The target is a protein-tyrosine phosphatase, or possibly one domain of it, from the fungal group Mucoromycota. The binding site is a mostly helical surface on which aliphatic and aromatic side chains lie beside several polar and charged ones.

Target sequence: MSASWSPSPLIPPFRFGTVEHEVYRGAYPKQRNLRYLKRLKLKTILSLIPDAPDAIFQGFCAQQGIRSIHLPVDKVKDNVPLTYNRAVEAVQVIIDQENLPIYIHCLDGASVTGLVVCCLRKLQTWSVPSAMGEFLR

Starting minibinder, 66 residues: MFRLYKSLSEEEKEFVREVVRKVMEKYESEKRDDLLEVVNEAREEYGLSDAEYFLLLLEAAVASVQ

Predicted structure:
């Protein structure tokens, strides 16, 4: 009787992770993930995918006041999923504090998103002396 | 600091892109162990402003991962 009702679980997107304070990563969010993402109080979602995000995703962003940034990626031409220019653009979005909190994703949450995070980490490593670290943040 | 980068003109951004190319060429041709060292040499050689240097760091970091 009472067992027929239970609150819907909060399901993070596949391969969801925290890169650093207010910077999150994962796969393309499905409808069941949107309640989880809502709790992050996101200002921006950065989509590194071939085609524009679907209508459910776009509606969610509009409803929550989340800025949806789409950086198209070319999945066909070579084994590298992300061009130099797209990687530079992605890192530029992430380091701009006006965009935080941010959720960065691709389709599977692994290779394209992982490459961007790797670039971010490299930049952060190079900018540490402590003063440069604050500068970048 | 991001604001400093955004203050660069398109001409200044293009100059930094050229510096990135020279840095990567030098790094490869001289078989250097430390790309950041080559970046910092370029900062001094070309007298880069803080904004230009930040953009150089960002672009070189991306180039090194690709």
């Amino acid at each position: 009787m009472s067992a027929s009702w239970s609150p819907s679980p909060l399901i993070p997107p596949f391969r969801f992770g925290t890169v650093e304070h207010e910077v999150y990563r994962g796969a393309y969010p499905k409808q069941r993930n949107l309640r989880y993402l809502k709790r992050l109080k996101l200002k921006t979602i950065l989509s590194l995918i071939p085609d524009a995000p679907d209508a459910i995703f776009q509606g969610f962003c509009a409803q929550q006041g989340i800025r949806s940034i789409h950086l198209p990626v070319d999945k066909v031409k070579d084994n590298v999923p992300l061009t130099y220019n797209r990687a530079v653009e992605a890192v530029q979005v992430i380091i701009d504090q006006e965009n935080l909190p941010i959720y960065i994703h691709c389709l599977d949450g692994a290779s394209v998103t992982g490459l961007v995070v790797c670039c971010l980490r490299k930049l952060q490593t190079w900018s540490v002396p402590s003063a440069m670290g604050e500068f970048l943040r | 600091m991001f604001r400093l980068y955004k203050s660069l003109s398109e001409e200044e951004k293009e100059f930094v892109r050229e510096v990135v190319r020279k840095v990567m060429e030098k790094y490869e041709s001289e078989k250097r162990d430390d790309l950041l060292e080559v970046v910092n040499e370029a900062r001094e050689e070309y007298g880069l402003s803080d904004a230009e240097y930040f953009l150089l760091l960002l672009e070189a970091a991306v180039a090194s991962v690709q």

All structures described here, and all gains, losses and neutral effects, are computational estimates rather than measurements.

In the starting design, the binder's fourth helix lays Leu58, Ala61, Val62 and Val65 on a patch that includes target Val88, Cys119 and Leu123. Its first helix meets target Ile95 and Asp96, its second reaches Tyr84, and its third touches Trp126. Each variant is made from and compared with the current lead, the best design so far.

## Variant 1: M1I+E59M

Binder Met1, at the amino terminus, rests on target Phe135, while Glu59 in the fourth helix touches target Tyr84 and Val88 and hydrogen-bonds to the tyrosine. On the predicted evidence, M1I+E59M is a non-event for binding, and it is not kept.

Ile1 meets target Arg137 instead, and Met59 retains the packing and backbone hydrogen bond with Tyr84. The salt bridge from binder Lys6 to target Asp96 disappears, but new packing elsewhere may offset such losses.

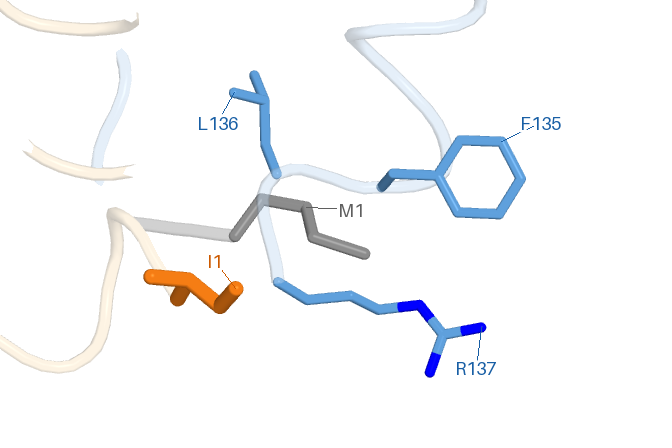
M1I beside target Phe135, Leu136 and Arg137, with the old side chain in gray, the new one in orange and target residues in blue. In every panel, a dashed line is a polar contact in that particular model; the text follows the consensus of the predictions, so the two can differ.

## Variant 2: F2Y

Phe2, in the binder's first helix, lies against target Ile95. If F2Y is introduced, the computed verdict for binding is no change, so the current lead stands.

Tyr2 touches and hydrogen-bonds to target Asp96 instead, apparently an even trade of a hydrophobic contact for a polar one.

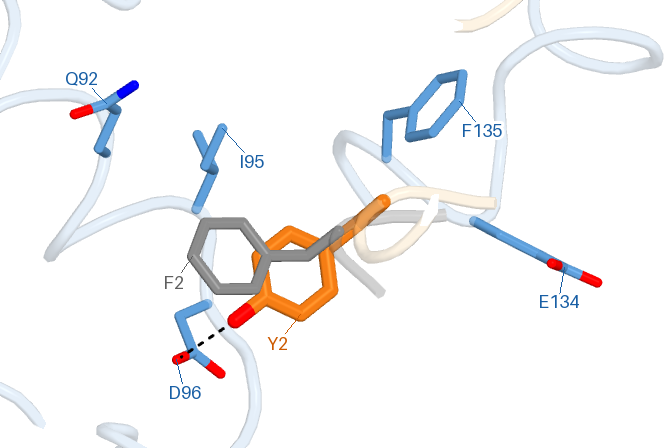
F2Y with target Gln92, Ile95, Asp96 and Phe135.

## Variant 3: R17Q

Arg17, in the binder's second helix, leans on target Tyr84 and hydrogen-bonds to Asn85. The R17Q form is predicted to grip the target about as tightly, and it is not adopted.

Gln17 makes no lasting target contact. The arginine's interactions therefore seem dispensable, although new packing by binder Tyr53 and Gln66 may compensate.

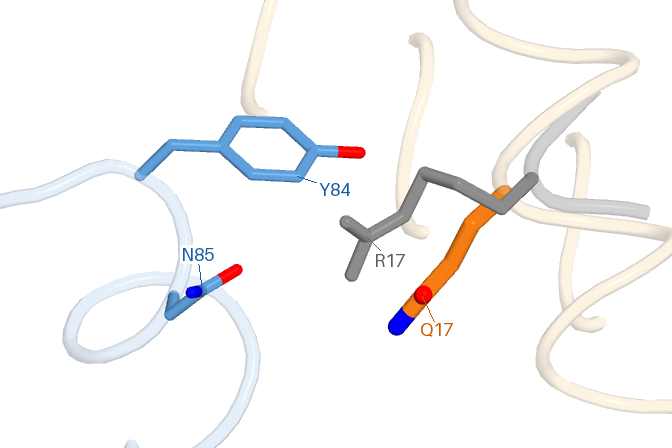
R17Q with target Tyr84 and Asn85.

## Variant 4: L57M+V62I

In the binder's fourth helix, Leu57 grazes target Leu123, Trp126 and Met132, while Val62 sits among target Tyr84, Ala87, Val88 and Cys119. The L57M+V62I change seems to hurt predicted binding and is discarded.

Met57 settles against Trp126 and Ile62 keeps the valine's partners, but binder Lys6 loses its salt bridge and Arg17 its contacts. The added bulk may shift the binder, though this pair alone cannot show which mutation is responsible.

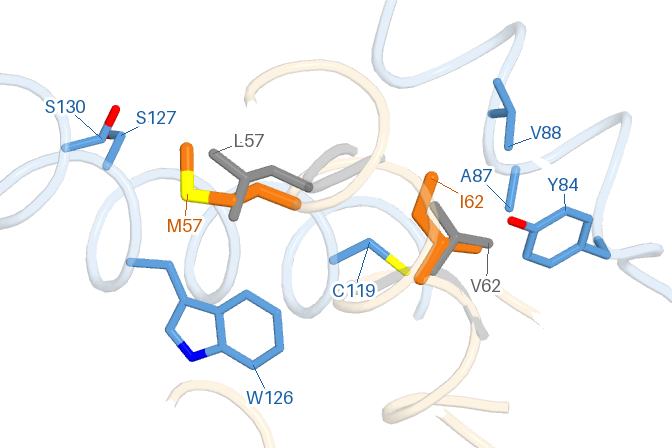
L57M+V62I with target Tyr84, Ala87, Val88, Cys119 and Trp126.

## Variant 5: F54R+A61F

Also in the fourth helix, binder Phe54 contacts target Ile95 and Phe135, and Ala61 lies against target Lys122, Leu123 and Trp126. Per the model, F54R+A61F probably lowers affinity sharply, and it is dropped.

The binder can no longer be placed reliably, so its new contacts are unknown. A charge on a hydrophobic patch, or a ring crowded into a methyl group's space, could each be responsible.

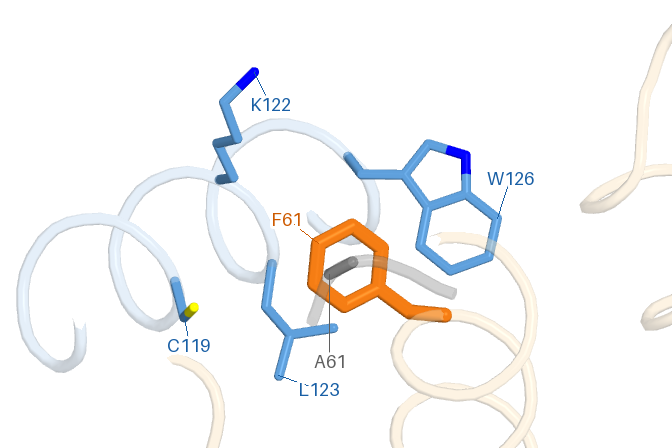
A61F with target Cys119, Lys122, Leu123 and Trp126.

## Variant 6: V62I

Binder Val62, surrounded by target Tyr84, Ala87, Val88 and Cys119, now changes alone. Predicted affinity for V62I is classed as compromised, and valine stays.

Ile62 additionally reaches target Val91, while binder Leu58 exchanges target Val88 for Gln92 and Arg17 disengages. The pocket seems already full, so that an extra methylene displaces its neighbours. This mutation could by itself account for the loss in variant 4.

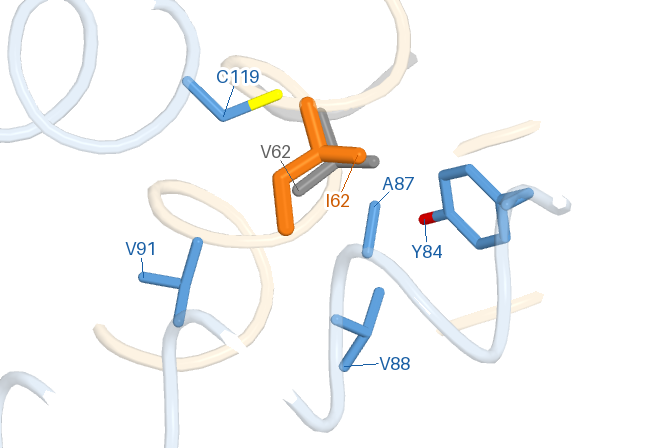
V62I with target Tyr84, Ala87, Val88, Val91 and Cys119.

## Variant 7: L57Q

Binder Leu57 only brushes target Leu123, Trp126 and Met132. As modelled, L57Q is a gain for binding, and it becomes the current lead.

Gln57 lies against Trp126. Glutamine may suit this partly exposed position because its methylenes can meet the indole ring while its amide stays hydrated. Methionine also reaches that ring in variant 4, where V62I could mask any benefit.

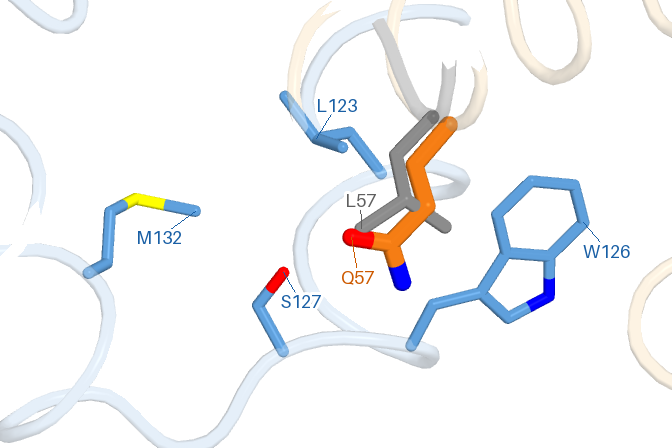
L57Q with target Leu123, Trp126, Ser127 and Met132.

## Variant 8: L35V+L36Y

Leu35 and Leu36, in the binder's third helix, both press on target Trp126. With L35V+L36Y introduced, the expected verdict for binding is impairment, so both leucines remain.

Both new residues still touch Trp126, and Tyr36 adds a hydrogen bond to its backbone. That bond may not make up for a poorer fit around the ring, but the two mutations' effects cannot be separated.

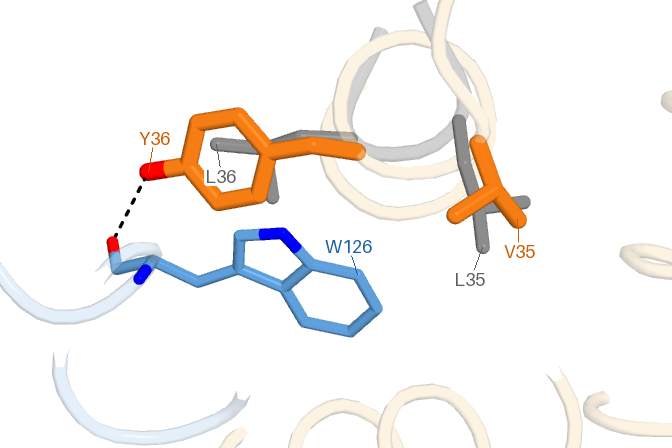
L35V+L36Y with target Trp126.

## Variant 9: D50I+V62L

Binder Asp50, in the fourth helix, scarcely meets target Phe135, whereas Val62 occupies the pocket beside target Val88 and Cys119. The D50I+V62L form is predicted to hold the target far less tightly and is set aside.

No dependable binding geometry emerges. Crowding by the larger Leu62 would agree with the V62I result, although removing the charge at position 50 may also matter.

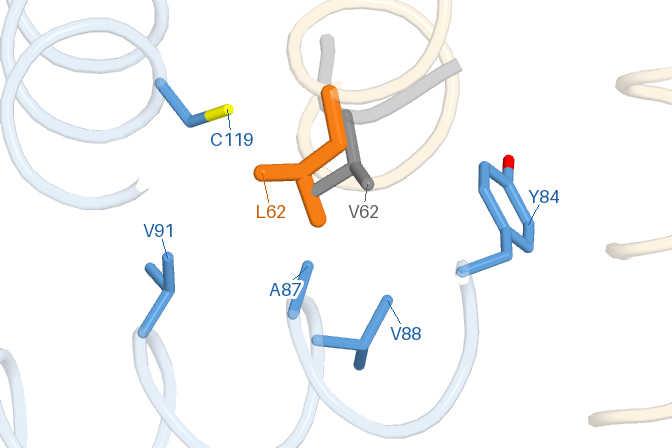
V62L with target Tyr84, Ala87, Val88, Val91 and Cys119.

## Variant 10: E59I+A60F

Binder Glu59 contacts target Tyr84 and Val88, and its neighbour Ala60 touches target Trp126. The E59I+A60F change appears to hurt computed binding severely, and the current lead is retained.

The complex is too uncertain for contacts to be read. Phenylalanine may collide with Trp126, or the β-branched isoleucine may sit poorly in the helix.

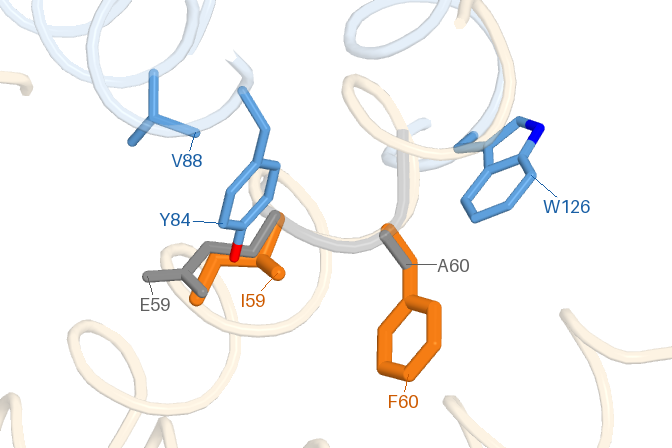
E59I+A60F with target Tyr84, Val88 and Trp126.

## Variant 11: L55Y+E59M

In the binder's fourth helix, Leu55 skims target Gln92, and Glu59 hydrogen-bonds to target Tyr84 and touches Val88. According to the model, L55Y+E59M probably reduces affinity, and it is not carried forward.

Tyr55 remains marginal, Met59 lacks the glutamate's side-chain hydrogen bond and Val88 contact, and binder Arg17 and Gln66 lose their hydrogen bonds to the target. Since E59M is tolerated in variant 1, suspicion falls on Tyr55 or the combination.

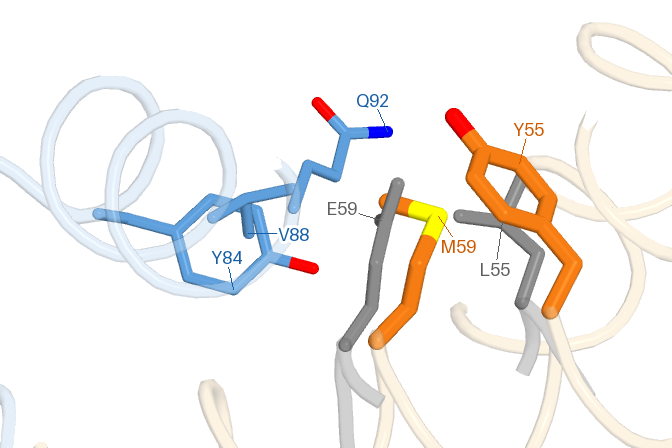
L55Y+E59M with target Tyr84, Val88 and Gln92.

## Variant 12: K13R+E59K

Lys13, in the binder's second helix, has no stable target partner, while Glu59 lies against target Tyr84 and Val88. Computed affinity for K13R+E59K falls in the improved class, and both mutations join L57Q in the current lead.

Arg13 just reaches target Gln92, and Lys59 keeps both packing contacts and the backbone hydrogen bond to Tyr84. Binder Arg17 disengages, and Val65 leaves target Leu115. These contacts do not explain the gain, and neither mutation can be credited alone.

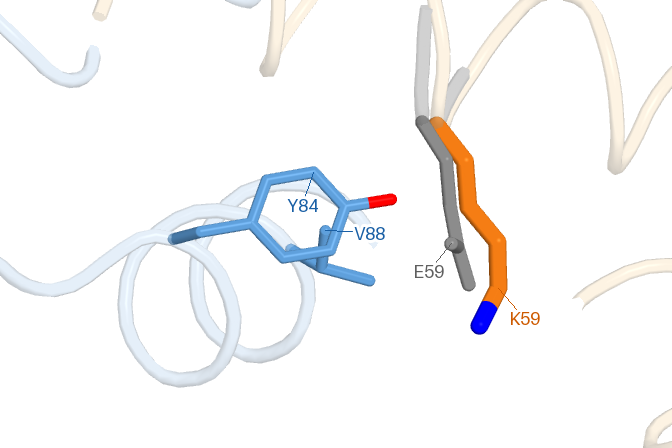
E59K with target Tyr84 and Val88.

## Variant 13: R3Y+Q66L

Arg3, in the binder's first helix, makes no persistent contact, and the terminal Gln66 hydrogen-bonds to the backbone of target Leu82. Judged by the prediction, R3Y+Q66L is a gain for binding, and the current lead takes both mutations.

Tyr3 rests on target Gln97, while Leu66 trades the hydrogen bond for packing against target Tyr84 and Leu115. Burying more surface at either end of the binder could supply the benefit.

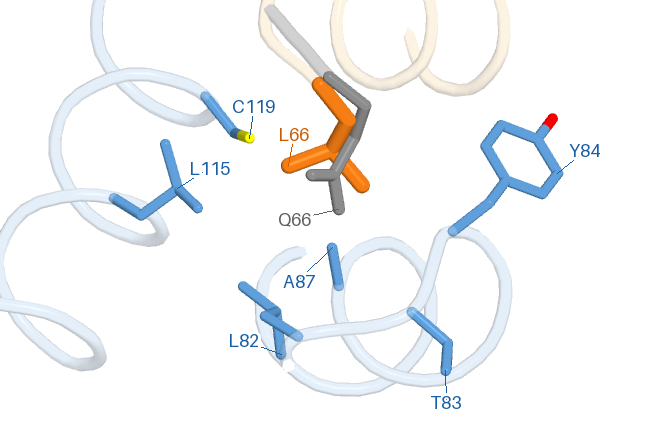
Q66L with target Leu82, Tyr84 and Leu115.

## Variant 14: F2Y+V20H

Binder Phe2 contacts target Ile95, and Val20 in the second helix lightly touches target Tyr84. If F2Y+V20H is introduced, binding is expected to be impaired, so the pair is left out.

Tyr2 touches Ile95 and Asp96, His20 remains peripheral, and binder Val62 loses target Ala87. Given the earlier neutrality of F2Y, the larger, more polar histidine may be disturbing the packing nearby.

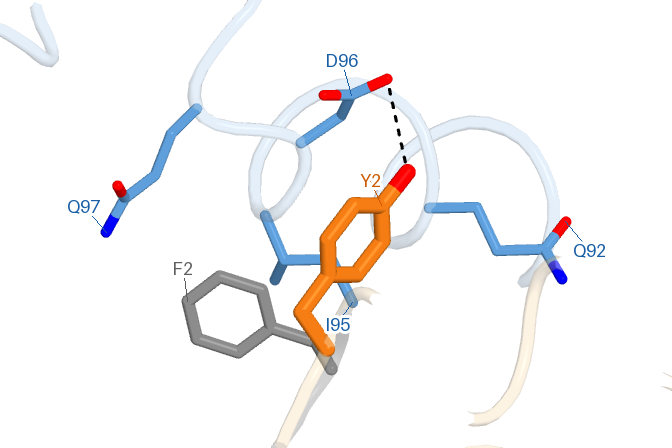
F2Y with target Gln92, Ile95, Asp96 and Gln97.

## Variant 15: L36V

Binder Leu36 flanks target Trp126 from the third helix. The L36V form grips the target less tightly in the model, and leucine is kept.

Val36 still touches Trp126, so no lost partner explains the result. The shorter, β-branched valine may cover the ring less fully or favor the helix less.

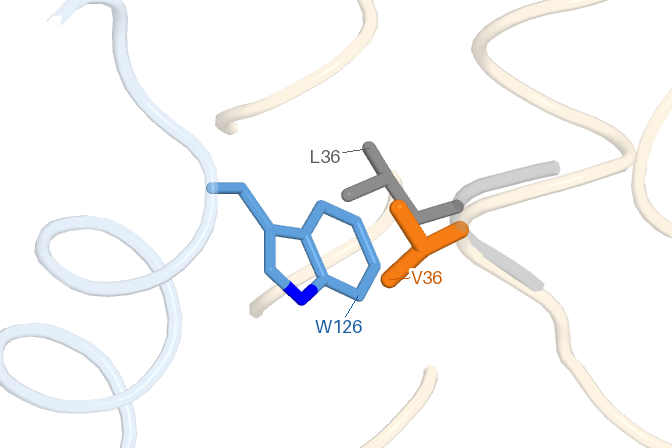
L36V with target Trp126.

## Variant 16: F2Y

Binder Phe2, still against target Ile95, is now mutated alone in the current lead. The F2Y change seems to do essentially nothing to predicted binding and is not adopted.

Tyr2 keeps the Ile95 contact, suggesting that the hydroxyl is simply tolerated. This points to V20H, alone or in combination, as the liability in variant 14.

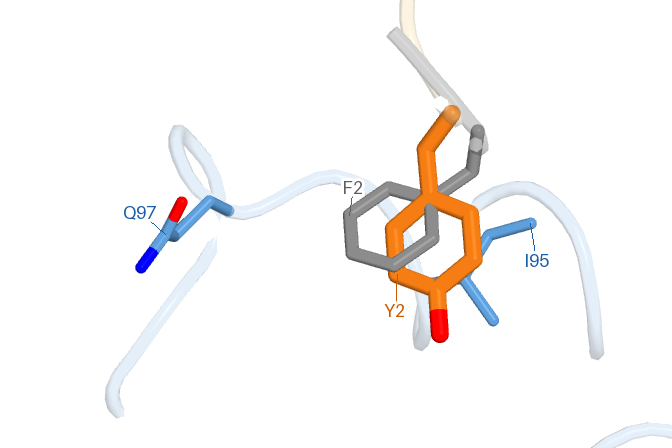
F2Y with target Ile95 and Gln97.

## The resulting design and the target's preferences

The best design is variant 13, which carries R3Y+K13R+L57Q+E59K+Q66L. Its interface is modelled with confidence, and its predicted binding is far better than that of the starting design.

Final sequence: MFYLYKSLSEEEREFVREVVRKVMEKYESEKRDDLLEVVNEAREEYGLSDAEYFLLQLKAAVASVL

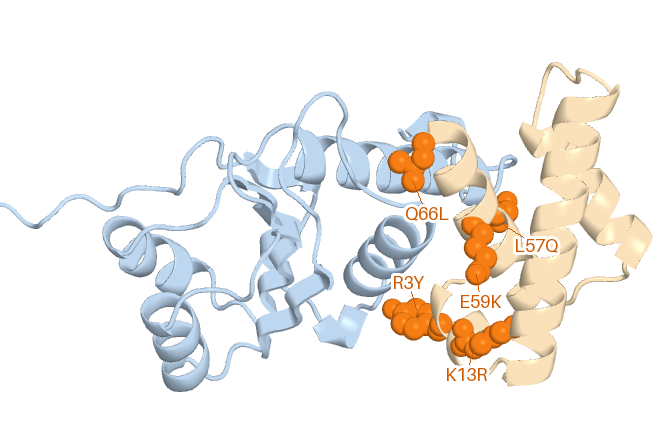
The final complex, with the target in pale blue, the binder in pale orange and side chains that differ from the start as orange spheres.

The predictions favor a helix that fits Leu58, Ala61, Val62 and Val65 closely onto the hydrophobic patch around target Val88, Cys119 and Leu123. Binder position 62 prefers valine to the larger residues tried. Alanine is the safer choice at 60 and 61, as is phenylalanine at 54, although that evidence comes from paired mutations. Around target Trp126, the favored binder residues are leucine at 35 and 36 and glutamine at 57.

Toward the edges, binder position 2 accepts phenylalanine or tyrosine, and Arg17 appears dispensable. Arg13 with Lys59, and Tyr3 with Leu66, are favored as pairs, with Lys59 and Leu66 both lying against target Tyr84. Overall, the predictions favor extending the packing at the rim, while avoiding extra bulk in the centre, charge on hydrophobic surfaces and shorter side chains beside target Trp126.